# Mutating a minibinder against a peptidase M41 domain-containing protein

The target was a peptidase M41 domain-containing protein, possibly just one domain of it.

Target sequence: MKKEIKRYAIHEAGHVLGVYFTMGNIDRIESANIDELGGYVDLNNEFITQFVKPDITTDAGWQELFFDACYTISGGVAVMLIYNEPNLDWESMSEDRKQFEARWKKEIDNKQIDVDDLFTKAKEYCMNKFKNNNPLLTAISTALLNNFALYQRSGKLYRKALEEILNNTITI

Starting binder sequence: MRAELNPSDDPEIAYTVILIDEDTGTQQVLPLVFPEDEPLPPDEDEIKERVLDGLRAEFGDDIEFYYEDDN

A model of the two together, with the target as the first chain:
């Protein structure tokens, strides 16, 4: 098993947990996926087609912006925490950050949002949530790796399987 | 660390791996699903071997591994 696949699994587990802690559920996630080339989280197609970008001058709209920043950084935070790395690997998240900034470009420009400060706060949020929930994070990543080992070209967890992990992980 | 591989009654889940960290008491129920593009290996011994190989790669060669069936 290539060493990169474990980092991919942890990164995608971080995205799943990021949604879970910010939204209280993973309804917007269809699946988490890894293979030899990388990983990704598929968003629920019904959610994508019904999503309307909110007005960030409202509290609810600002929260959506902040939670999107948390989602964007959460894969990198998961990897940093599991491997005890001193800093985020910003290069590994460069496309996720570019896409975040493109999605919110108008709002960032119009309100002169300090994106670096936003991500600093998002990092702190994710670290606080993940630090005490290592068994959830490793359960998702290990389950992805188990499916990859069984099927040998890819590992995939549909929403129902992810929910089973989230609901049944027990710590003492 | 101990792992138990069990068949699943859920129609969307082929097996579950129950992973137990005896030092902390942590227990994780880790589904193995039916994939869209890859068939389940037809030989149960191949399934056991692949799952065990993955667990050893992640947790080391001394992991205890048990298979429970319908017997």
């Amino acid at each position: 098993m290539k060493k990169e696949i474990k980092r991919y699994a942890i990164h995608e587990a971080g995205h799943v947990l990021g949604v879970y802690f910010t939204m209280g559920n993973i309804d917007r996630i269809e699946s988490a996926n890894i293979d030899e080339l990388g990983g990704y989280v598929d968003l629920n197609n019904e959610f994508i087609t019904q999503f309307v970008k909110p007005d960030i001058t409202t509290d609810a709209g600002w929260q959506e912006l902040f939670f999107d920043a948390c989602y964007t950084i959460s894969g990198g935070v998961a990897v940093m925490l599991i491997y005890n790395e001193p800093n985020l690997d910003w290069e590994s998240m460069s496309e996720d950050r570019k896409q975040f900034e493109a999605r919110w470009k108008k709002e960032i420009d119009n309100k002169q949002i300090d994106v670096d400060d936003l991500f600093t706060k998002a990092k702190e949020y994710c670290m606080n949530k993940f630090k005490n929930n290592n068994p959830l994070l490793t359960a998702i990543s290990t389950a992805l790796l188990n499916n990859f080992a069984l099927y040998q070209r890819s590992g995939k967890l549909y929403r129902k399987a992810l929910e089973e992990i989230l609901n049944n992980t027990i710590t003492i | 660390m101990r792992a138990e591989l069990n068949p699943s009654d859920d129609p969307e889940i082929a097996y579950t791996v129950i992973l137990i960290d005896e030092d902390t008491g942590t227990q994780q129920v880790l589904p193995l699903v039916f994939p869209e593009d890859e068939p389940l290996p037809p030989d149960e011994d191949e399934i056991k071997e692949r799952v065990l190989d993955g667990l050893r790669a992640e947790f080391g060669d001394d992991i205890e591994f048990y298979y429970e069936d319908d017997n």

Nothing was measured at the bench: the structures and all effects on binding were a model's predictions.

## 1. Phenylalanine in place of Leu19

The first mutant put phenylalanine in place of Leu19, which sat on the binder's second strand and only grazed the target's Thr142. It scored far below the starting design, which remained the baseline.

The ring found no lasting partner on the target. Elsewhere, the binder lost its salt bridge to Lys160, its contact with Pro135 and its backbone pairing with Ile170. Such scattered losses suggested that the bulkier side chain had shifted how the whole binder sat.

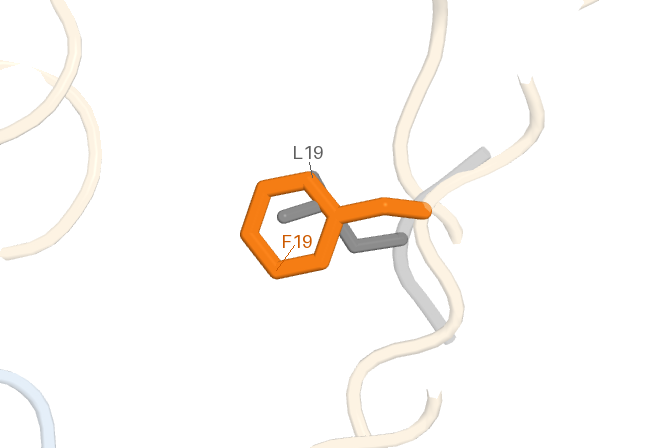
Phenylalanine in place of Leu19, with the old binder overlaid on the new pose; old side chains are gray, new ones orange and target residues blue, though none is near enough to appear here. Here and below, any dashes link polar atoms that lie close in one sampled model; a bond that most other predictions lack is treated as absent in the text.

## 2. Asparagine in place of Asp10

Asp10, in a binder loop, formed a salt bridge with the target's Lys160. With asparagine in its place, similar in shape but uncharged, the design scored below the baseline.

Asn10 merely brushed the target's Glu164. Other contacts came and went, and the binder's Glu58 lost its hydrogen bond to Thr142. Amid these shifts, the decline could not be pinned on the missing charge.

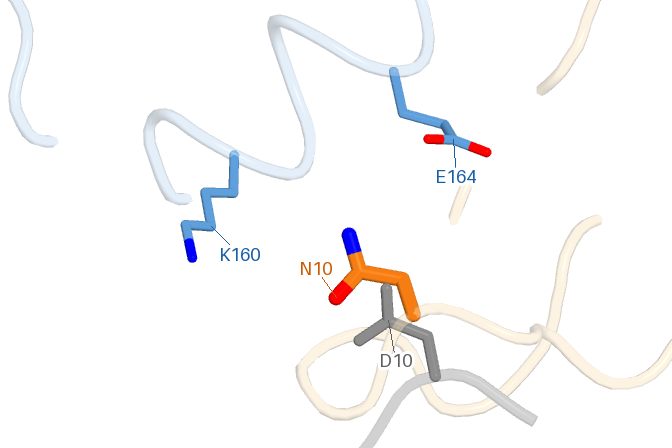
Asparagine in place of Asp10, with the target's Lys160 and Glu164.

## 3. Leucine in place of Pro35

Next came leucine in place of Pro35, which lay in the loop after the binder's third strand and rested against the target's Tyr151. The mutation was predicted to be beneficial, and this mutant became the baseline.

Leu35 kept the tyrosine contact and also reached the target's Lys156, while the binder's Glu36 gave up its salt bridge to that lysine. Proline restricts the backbone, so the gain may have come from freeing the loop as much as from leucine itself.

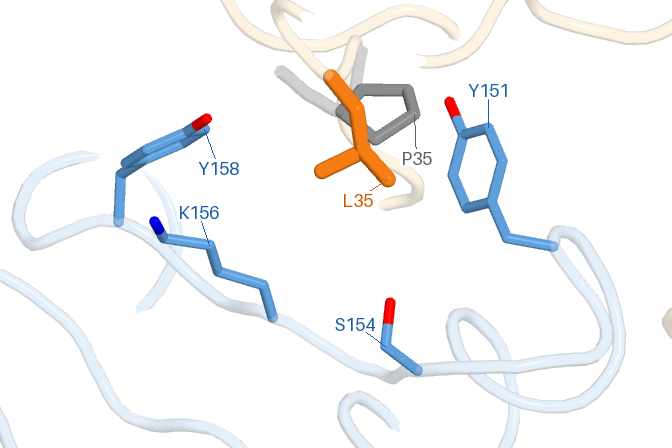
Leucine in place of Pro35, near the target's Tyr151, Ser154, Lys156 and Tyr158.

## 4. Tryptophan in place of Glu58

On the binder's first helix, Glu58 touched the target's Lys6 and hydrogen-bonded to Thr142. Tryptophan in place of Glu58 scored above the baseline and was carried forward alongside Leu35.

The indole spread across the target's Lys6, Ile10, Ile82, Thr138, Ser141, Thr142 and Leu145. The residue also hydrogen-bonded to Ser141 and, through its backbone, to Lys6. Covering this partly nonpolar patch with a hydrophobic side chain probably outweighed the contacts lost at the target's Pro135 and Ile170.

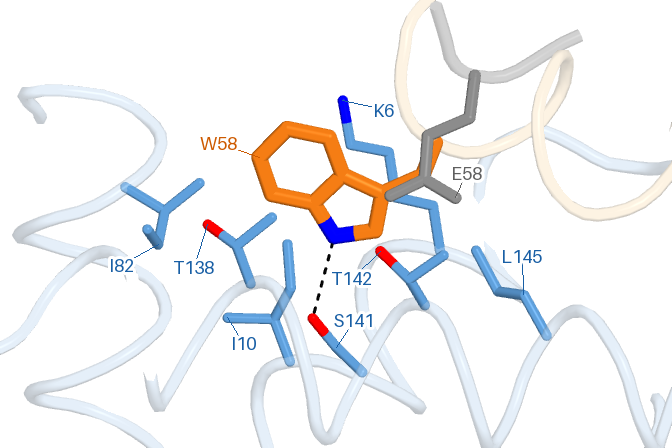
Tryptophan in place of Glu58, among the target's Lys6, Ile10, Ile82, Thr138, Ser141, Thr142 and Leu145.

## 5. Tyrosine in place of Arg50

Arg50, on the same binder helix, lay along the target's Ala149, Leu150 and Gln152 and hydrogen-bonded to the backbone of Leu150. Tyrosine in its place was predicted to be neutral, so arginine stayed.

The ring held on to Ala149 and Leu150 without the hydrogen bond or the Gln152 contact. Apparently, covering those nonpolar residues was enough here.

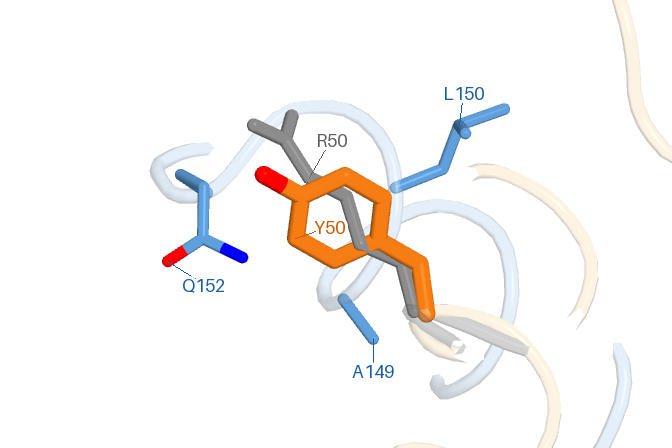
Tyrosine in place of Arg50, beside the target's Ala149, Leu150 and Gln152.

## 6. Tyrosine in place of Phe59

Tyrosine in place of Phe59 added a hydroxyl to a ring on the binder's helix that leaned on the target's Thr138. This mutant scored about level with the baseline and was not kept.

Tyr59 still met Thr138, although the neighboring Trp58 slipped away from the target's Ile10. The hydroxyl gained no hydrogen bond to the target, which may be why it added nothing.

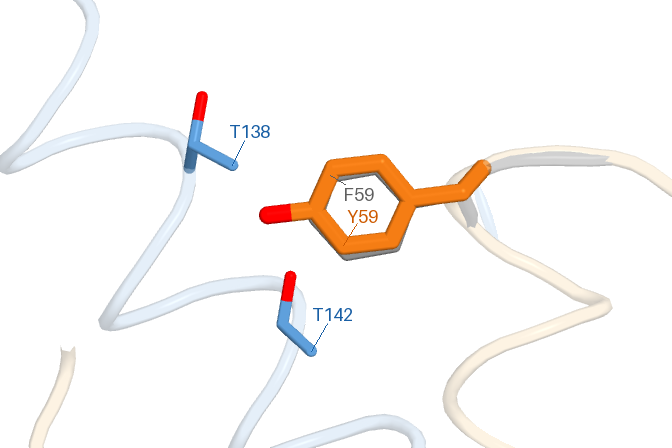
Tyrosine in place of Phe59, with the target's Thr138 and Thr142.

## 7. Glutamine in place of Leu32

On the binder's third strand, Leu32 nestled against the target's Asn146 and Leu150. Glutamine in its place was predicted to be strongly deleterious.

Gln32 did form a hydrogen bond with the target's Asn147, but leucine's packing disappeared, as did the backbone hydrogen bond from the binder's Pro31 to that same asparagine. A polar amide was likely a poor substitute for a nonpolar side chain that helped seat the strand.

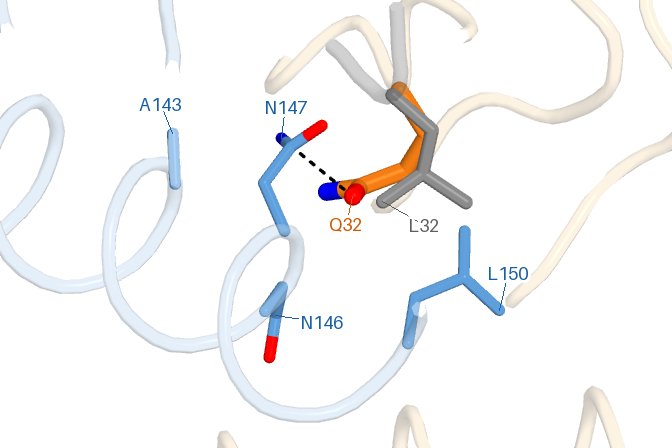
Glutamine in place of Leu32, near the target's Ala143, Asn146, Asn147 and Leu150.

## 8. Glutamine in place of Glu38

Glutamine in place of Glu38 removed a charge from a binder loop residue that touched the target's Tyr151. The prediction was neutral, and the baseline stood.

Gln38 stayed against the tyrosine and added a hydrogen bond to its backbone. Such a bond may have been worth little because water competes for the same polar groups.

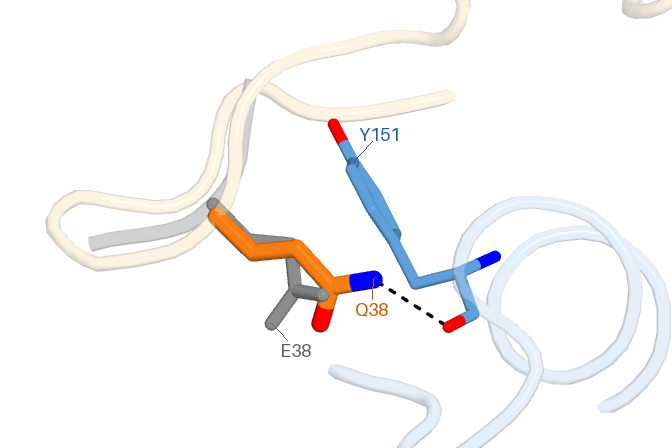
Glutamine in place of Glu38, beside the target's Tyr151.

## 9. Glutamate in place of Leu35

In the same binder loop, Leu35 contacted the target's Tyr151 and Lys156. With glutamate in its place, the mutant scored much like the baseline, and leucine was retained.

Glu35 lay against Tyr151 and made a backbone hydrogen bond to it, but lost the lysine contact despite its opposite charge. That such different side chains served equally supported the idea that the earlier gain came from removing proline.

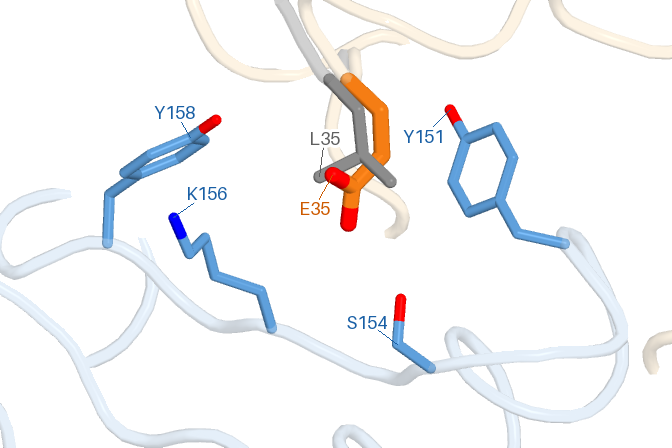
Glutamate in place of Leu35, with the target's Tyr151, Ser154, Lys156 and Tyr158.

## 10. Methionine in place of Gly54

Gly54, in the binder's first helix, made only glancing contact with the target's Met1, Leu145, Asn146 and Ala149. Methionine in place of Gly54 scored far below the baseline.

The new side chain pressed against Leu145 and Ala149, but its binder neighbors suffered. Leu55 lost its backbone hydrogen bond to the target's Asn146, Ala57 left Met1, and Trp58 left Ile82. Glycine had probably allowed a close approach that methionine obstructed.

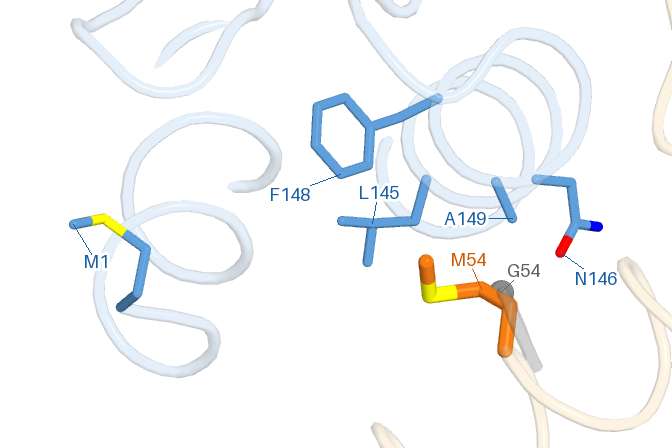
Methionine in place of Gly54, among the target's Met1, Leu145, Asn146, Phe148 and Ala149.

## 11. Leucine in place of Val33

Val33, on the binder's third strand, touched the target's Tyr158 while its backbone hydrogen-bonded to Asn147 and Tyr151. Leucine in its place was predicted to be deleterious.

Leu33 preserved those interactions and even reached the target's Leu157 and Ala161. However, the binder's Phe34 lost its backbone hydrogen bond to Tyr158, Pro31 parted from Glu164, and Leu35 from Lys156. The smaller, beta-branched valine, a natural strand former, may have held this stretch in a better shape.

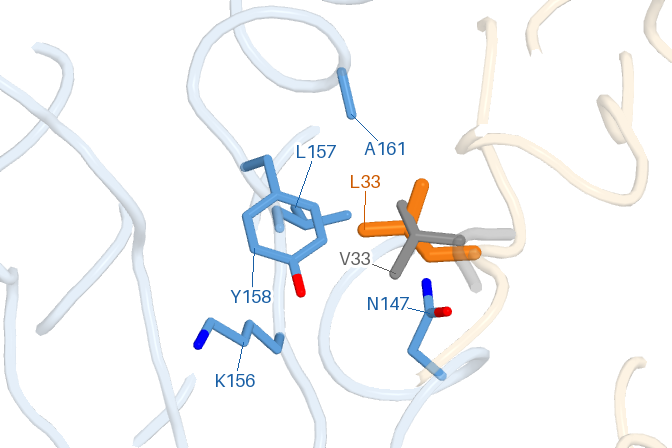
Leucine in place of Val33, near the target's Asn147, Lys156, Leu157, Tyr158 and Ala161.

## 12. Glutamine in place of Pro39

This mutant carried glutamine in place of Pro39, a binder loop residue that just skimmed the target's Tyr151. It scored on a par with the baseline and was set aside.

Gln39 was equally peripheral, and no other contact changed. Unlike Pro35, this proline seemed to have cost the interface nothing.

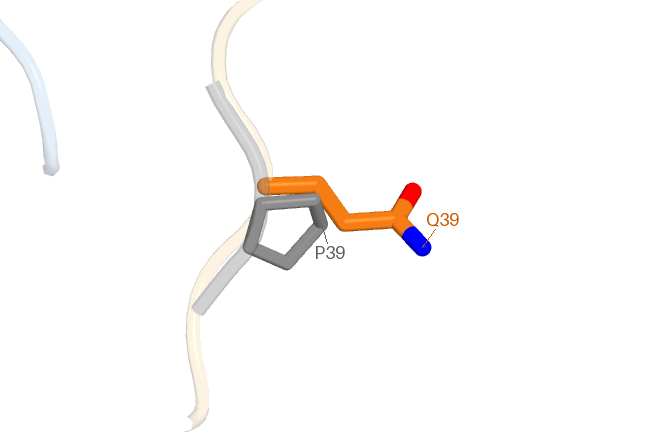
Glutamine in place of Pro39, with no target residue near enough to be shown.

## 13. Phenylalanine in place of Val29

Back on the binder's third strand, Val29 rested on the target's Asn168. Phenylalanine in its place was predicted to be neutral and was not adopted.

The ring met the same asparagine and nothing more. There appeared to be room for a larger side chain, but no pocket to reward it.

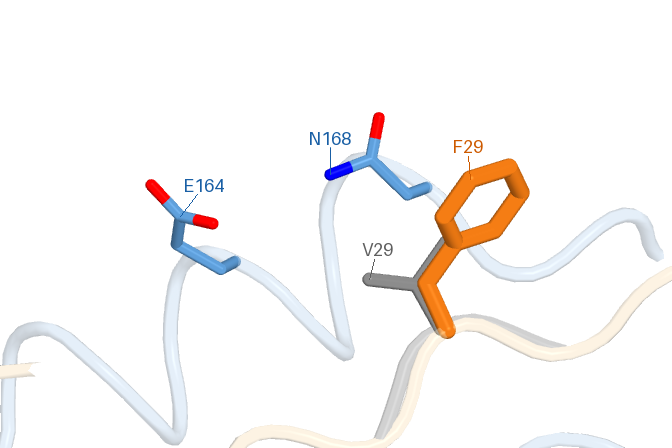
Phenylalanine in place of Val29, with the target's Glu164 and Asn168.

## 14. Threonine in place of Leu32

Threonine in place of Leu32 put a short, beta-branched residue where the binder's strand met the target's Asn146 and Leu150. The resulting design scored far below the baseline.

Thr32 touched Asn147 and Leu150 but not Asn146, and the binder's Pro31 and Phe34 lost their links to Glu164 and Tyr158, respectively. Together with the glutamine result, this suggested that the site needed leucine's nonpolar bulk.

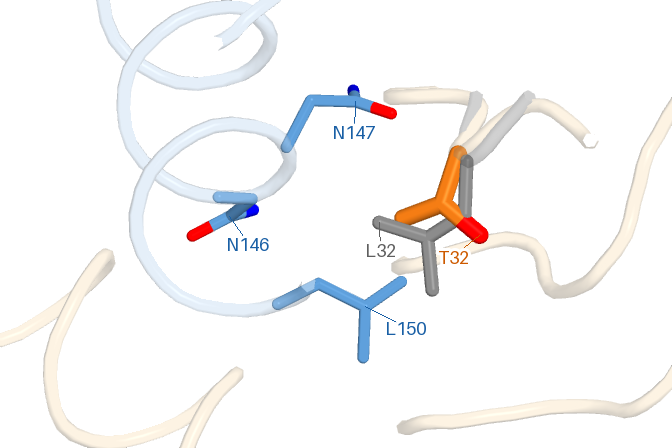
Threonine in place of Leu32, beside the target's Asn146, Asn147 and Leu150.

## 15. Methionine in place of Trp58

From the binder's helix, Trp58 covered the target's Lys6, Ile10, Ile82, Thr138, Ser141, Thr142 and Leu145. Methionine in its place scored about the same, so tryptophan remained.

Met58 kept the backbone hydrogen bond to Lys6 and still lay on Thr138, Ser141, Thr142 and Leu145. The isoleucine contacts and the hydrogen bond to Ser141 were gone. The advantage over glutamate therefore probably came from hydrophobic coverage of the shared patch, with no special need for an indole.

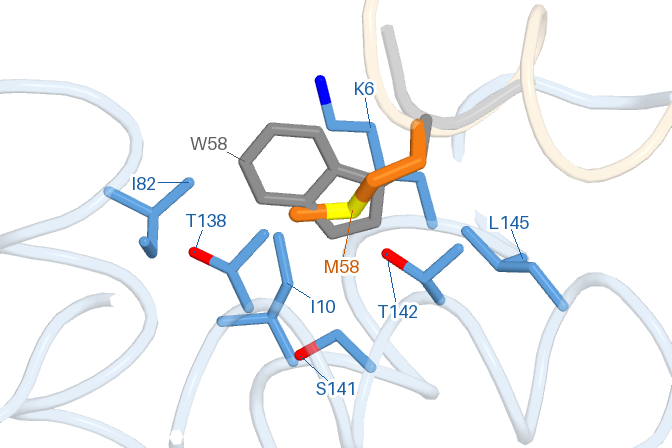
Methionine in place of Trp58, among the target's Lys6, Ile10, Ile82, Thr138, Ser141, Thr142 and Leu145.

## 16. Arginine in place of Pro31

Pro31, on the binder's third strand, was tucked against the target's Ala161, Glu164 and Ile165, with its backbone hydrogen-bonded to Asn147. For arginine in place of Pro31, the predicted effect was severely deleterious.

Arg31 formed a salt bridge with Glu164 and touched Asn168, but abandoned Ala161, Ile165 and the backbone bond. The long, charged chain likely could not fit where the compact ring had been, and the new ion pair did not compensate.

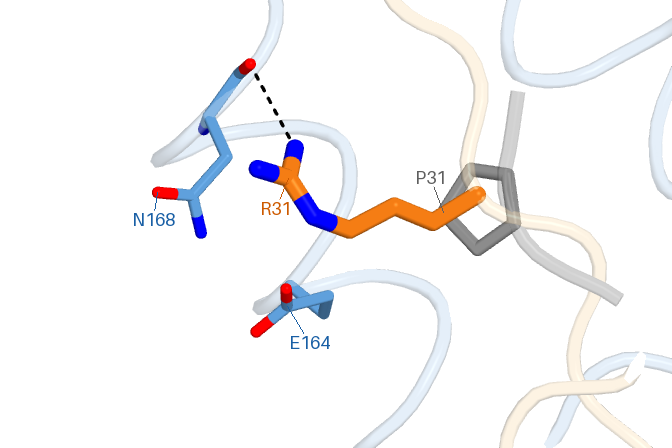
Arginine in place of Pro31, with the target's Glu164 and Asn168 and the old binder overlaid on the new pose.

## 17. Glycine in place of Asp10

Glycine in place of Asp10 deleted the binder loop side chain that lay against the target's Lys160 and paired with its charge. The mutation was predicted to be neutral and was not carried forward.

Gly10 had no persistent contact with the target, so the salt bridge looked dispensable, at least in this baseline. The contacts did not explain why asparagine had fared worse in the starting design.

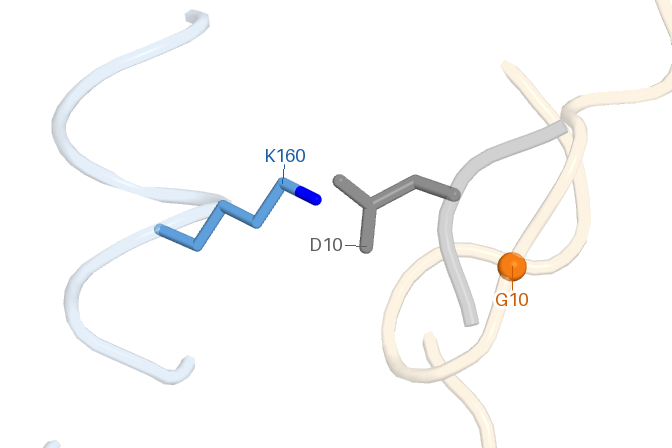
Glycine in place of Asp10, with the target's Lys160.

## 18. Methionine in place of Leu35

Methionine in place of Leu35 brought a more flexible side chain to the binder loop position touching the target's Tyr151 and Lys156. This mutant scored roughly even with the baseline, which was left unchanged.

Met35 kept those partners and added a backbone hydrogen bond to Tyr151, while the binder's Trp58 lost touch with Ile10. Once proline was gone, the position again seemed tolerant.

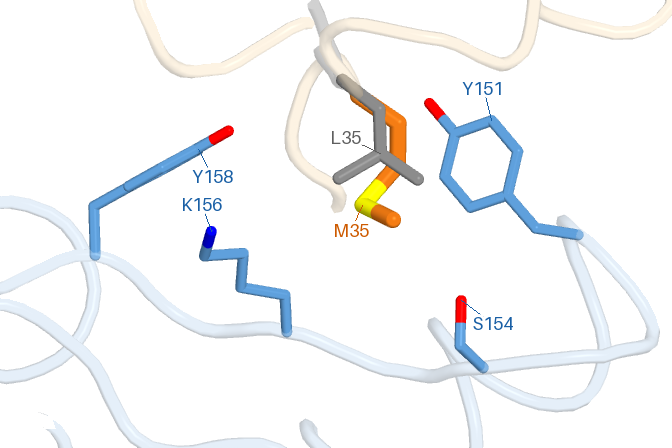
Methionine in place of Leu35, near the target's Tyr151, Ser154, Lys156 and Tyr158.

## What the predictions favored

The best design carried leucine in place of Pro35 and tryptophan in place of Glu58. It scored far above the start, and its interface was predicted with confidence.

Final binder sequence: MRAELNPSDDPEIAYTVILIDEDTGTQQVLPLVFLEDEPLPPDEDEIKERVLDGLRAWFGDDIEFYYEDDN

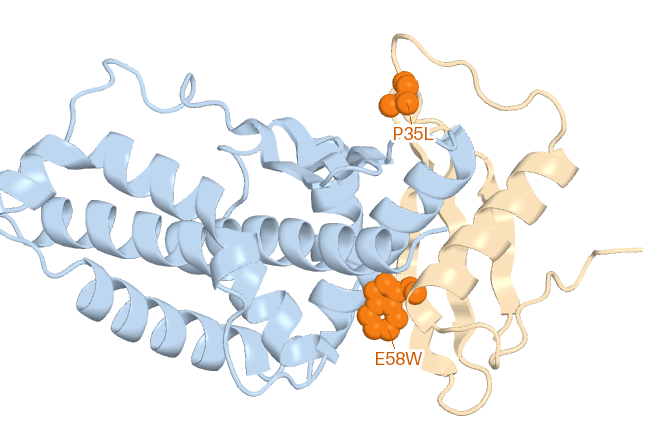
The final complex, with the target in pale blue, the binder in pale orange and the side chains that differ from the start as orange spheres.

The predictions favored a closely fitted, nonpolar stretch on the binder's third strand. That meant compact Pro31 against the target's Ala161 and Ile165, Leu32 against Asn146 and Leu150, and Val33 against Tyr158, with backbone hydrogen bonds to Asn147 and Tyr151. On the binder's helix, they favored glycine at position 54 and a sizeable hydrophobic residue at 58, either tryptophan or methionine, over the target's patch around Thr142 and Leu145. At binder position 35, leucine improved on proline, and glutamate and methionine matched it.

Binder positions 29, 38, 39, 50 and 59 each tolerated the one replacement tried, while position 10 gave mixed results. The changes to avoid were added bulk at 19, 33 or 54, polar residues at 32, and a long, charged side chain at 31. Above all, the predictions favored keeping the strand and helix seated, since a new salt bridge or extra packing did not make up for disturbing their fit.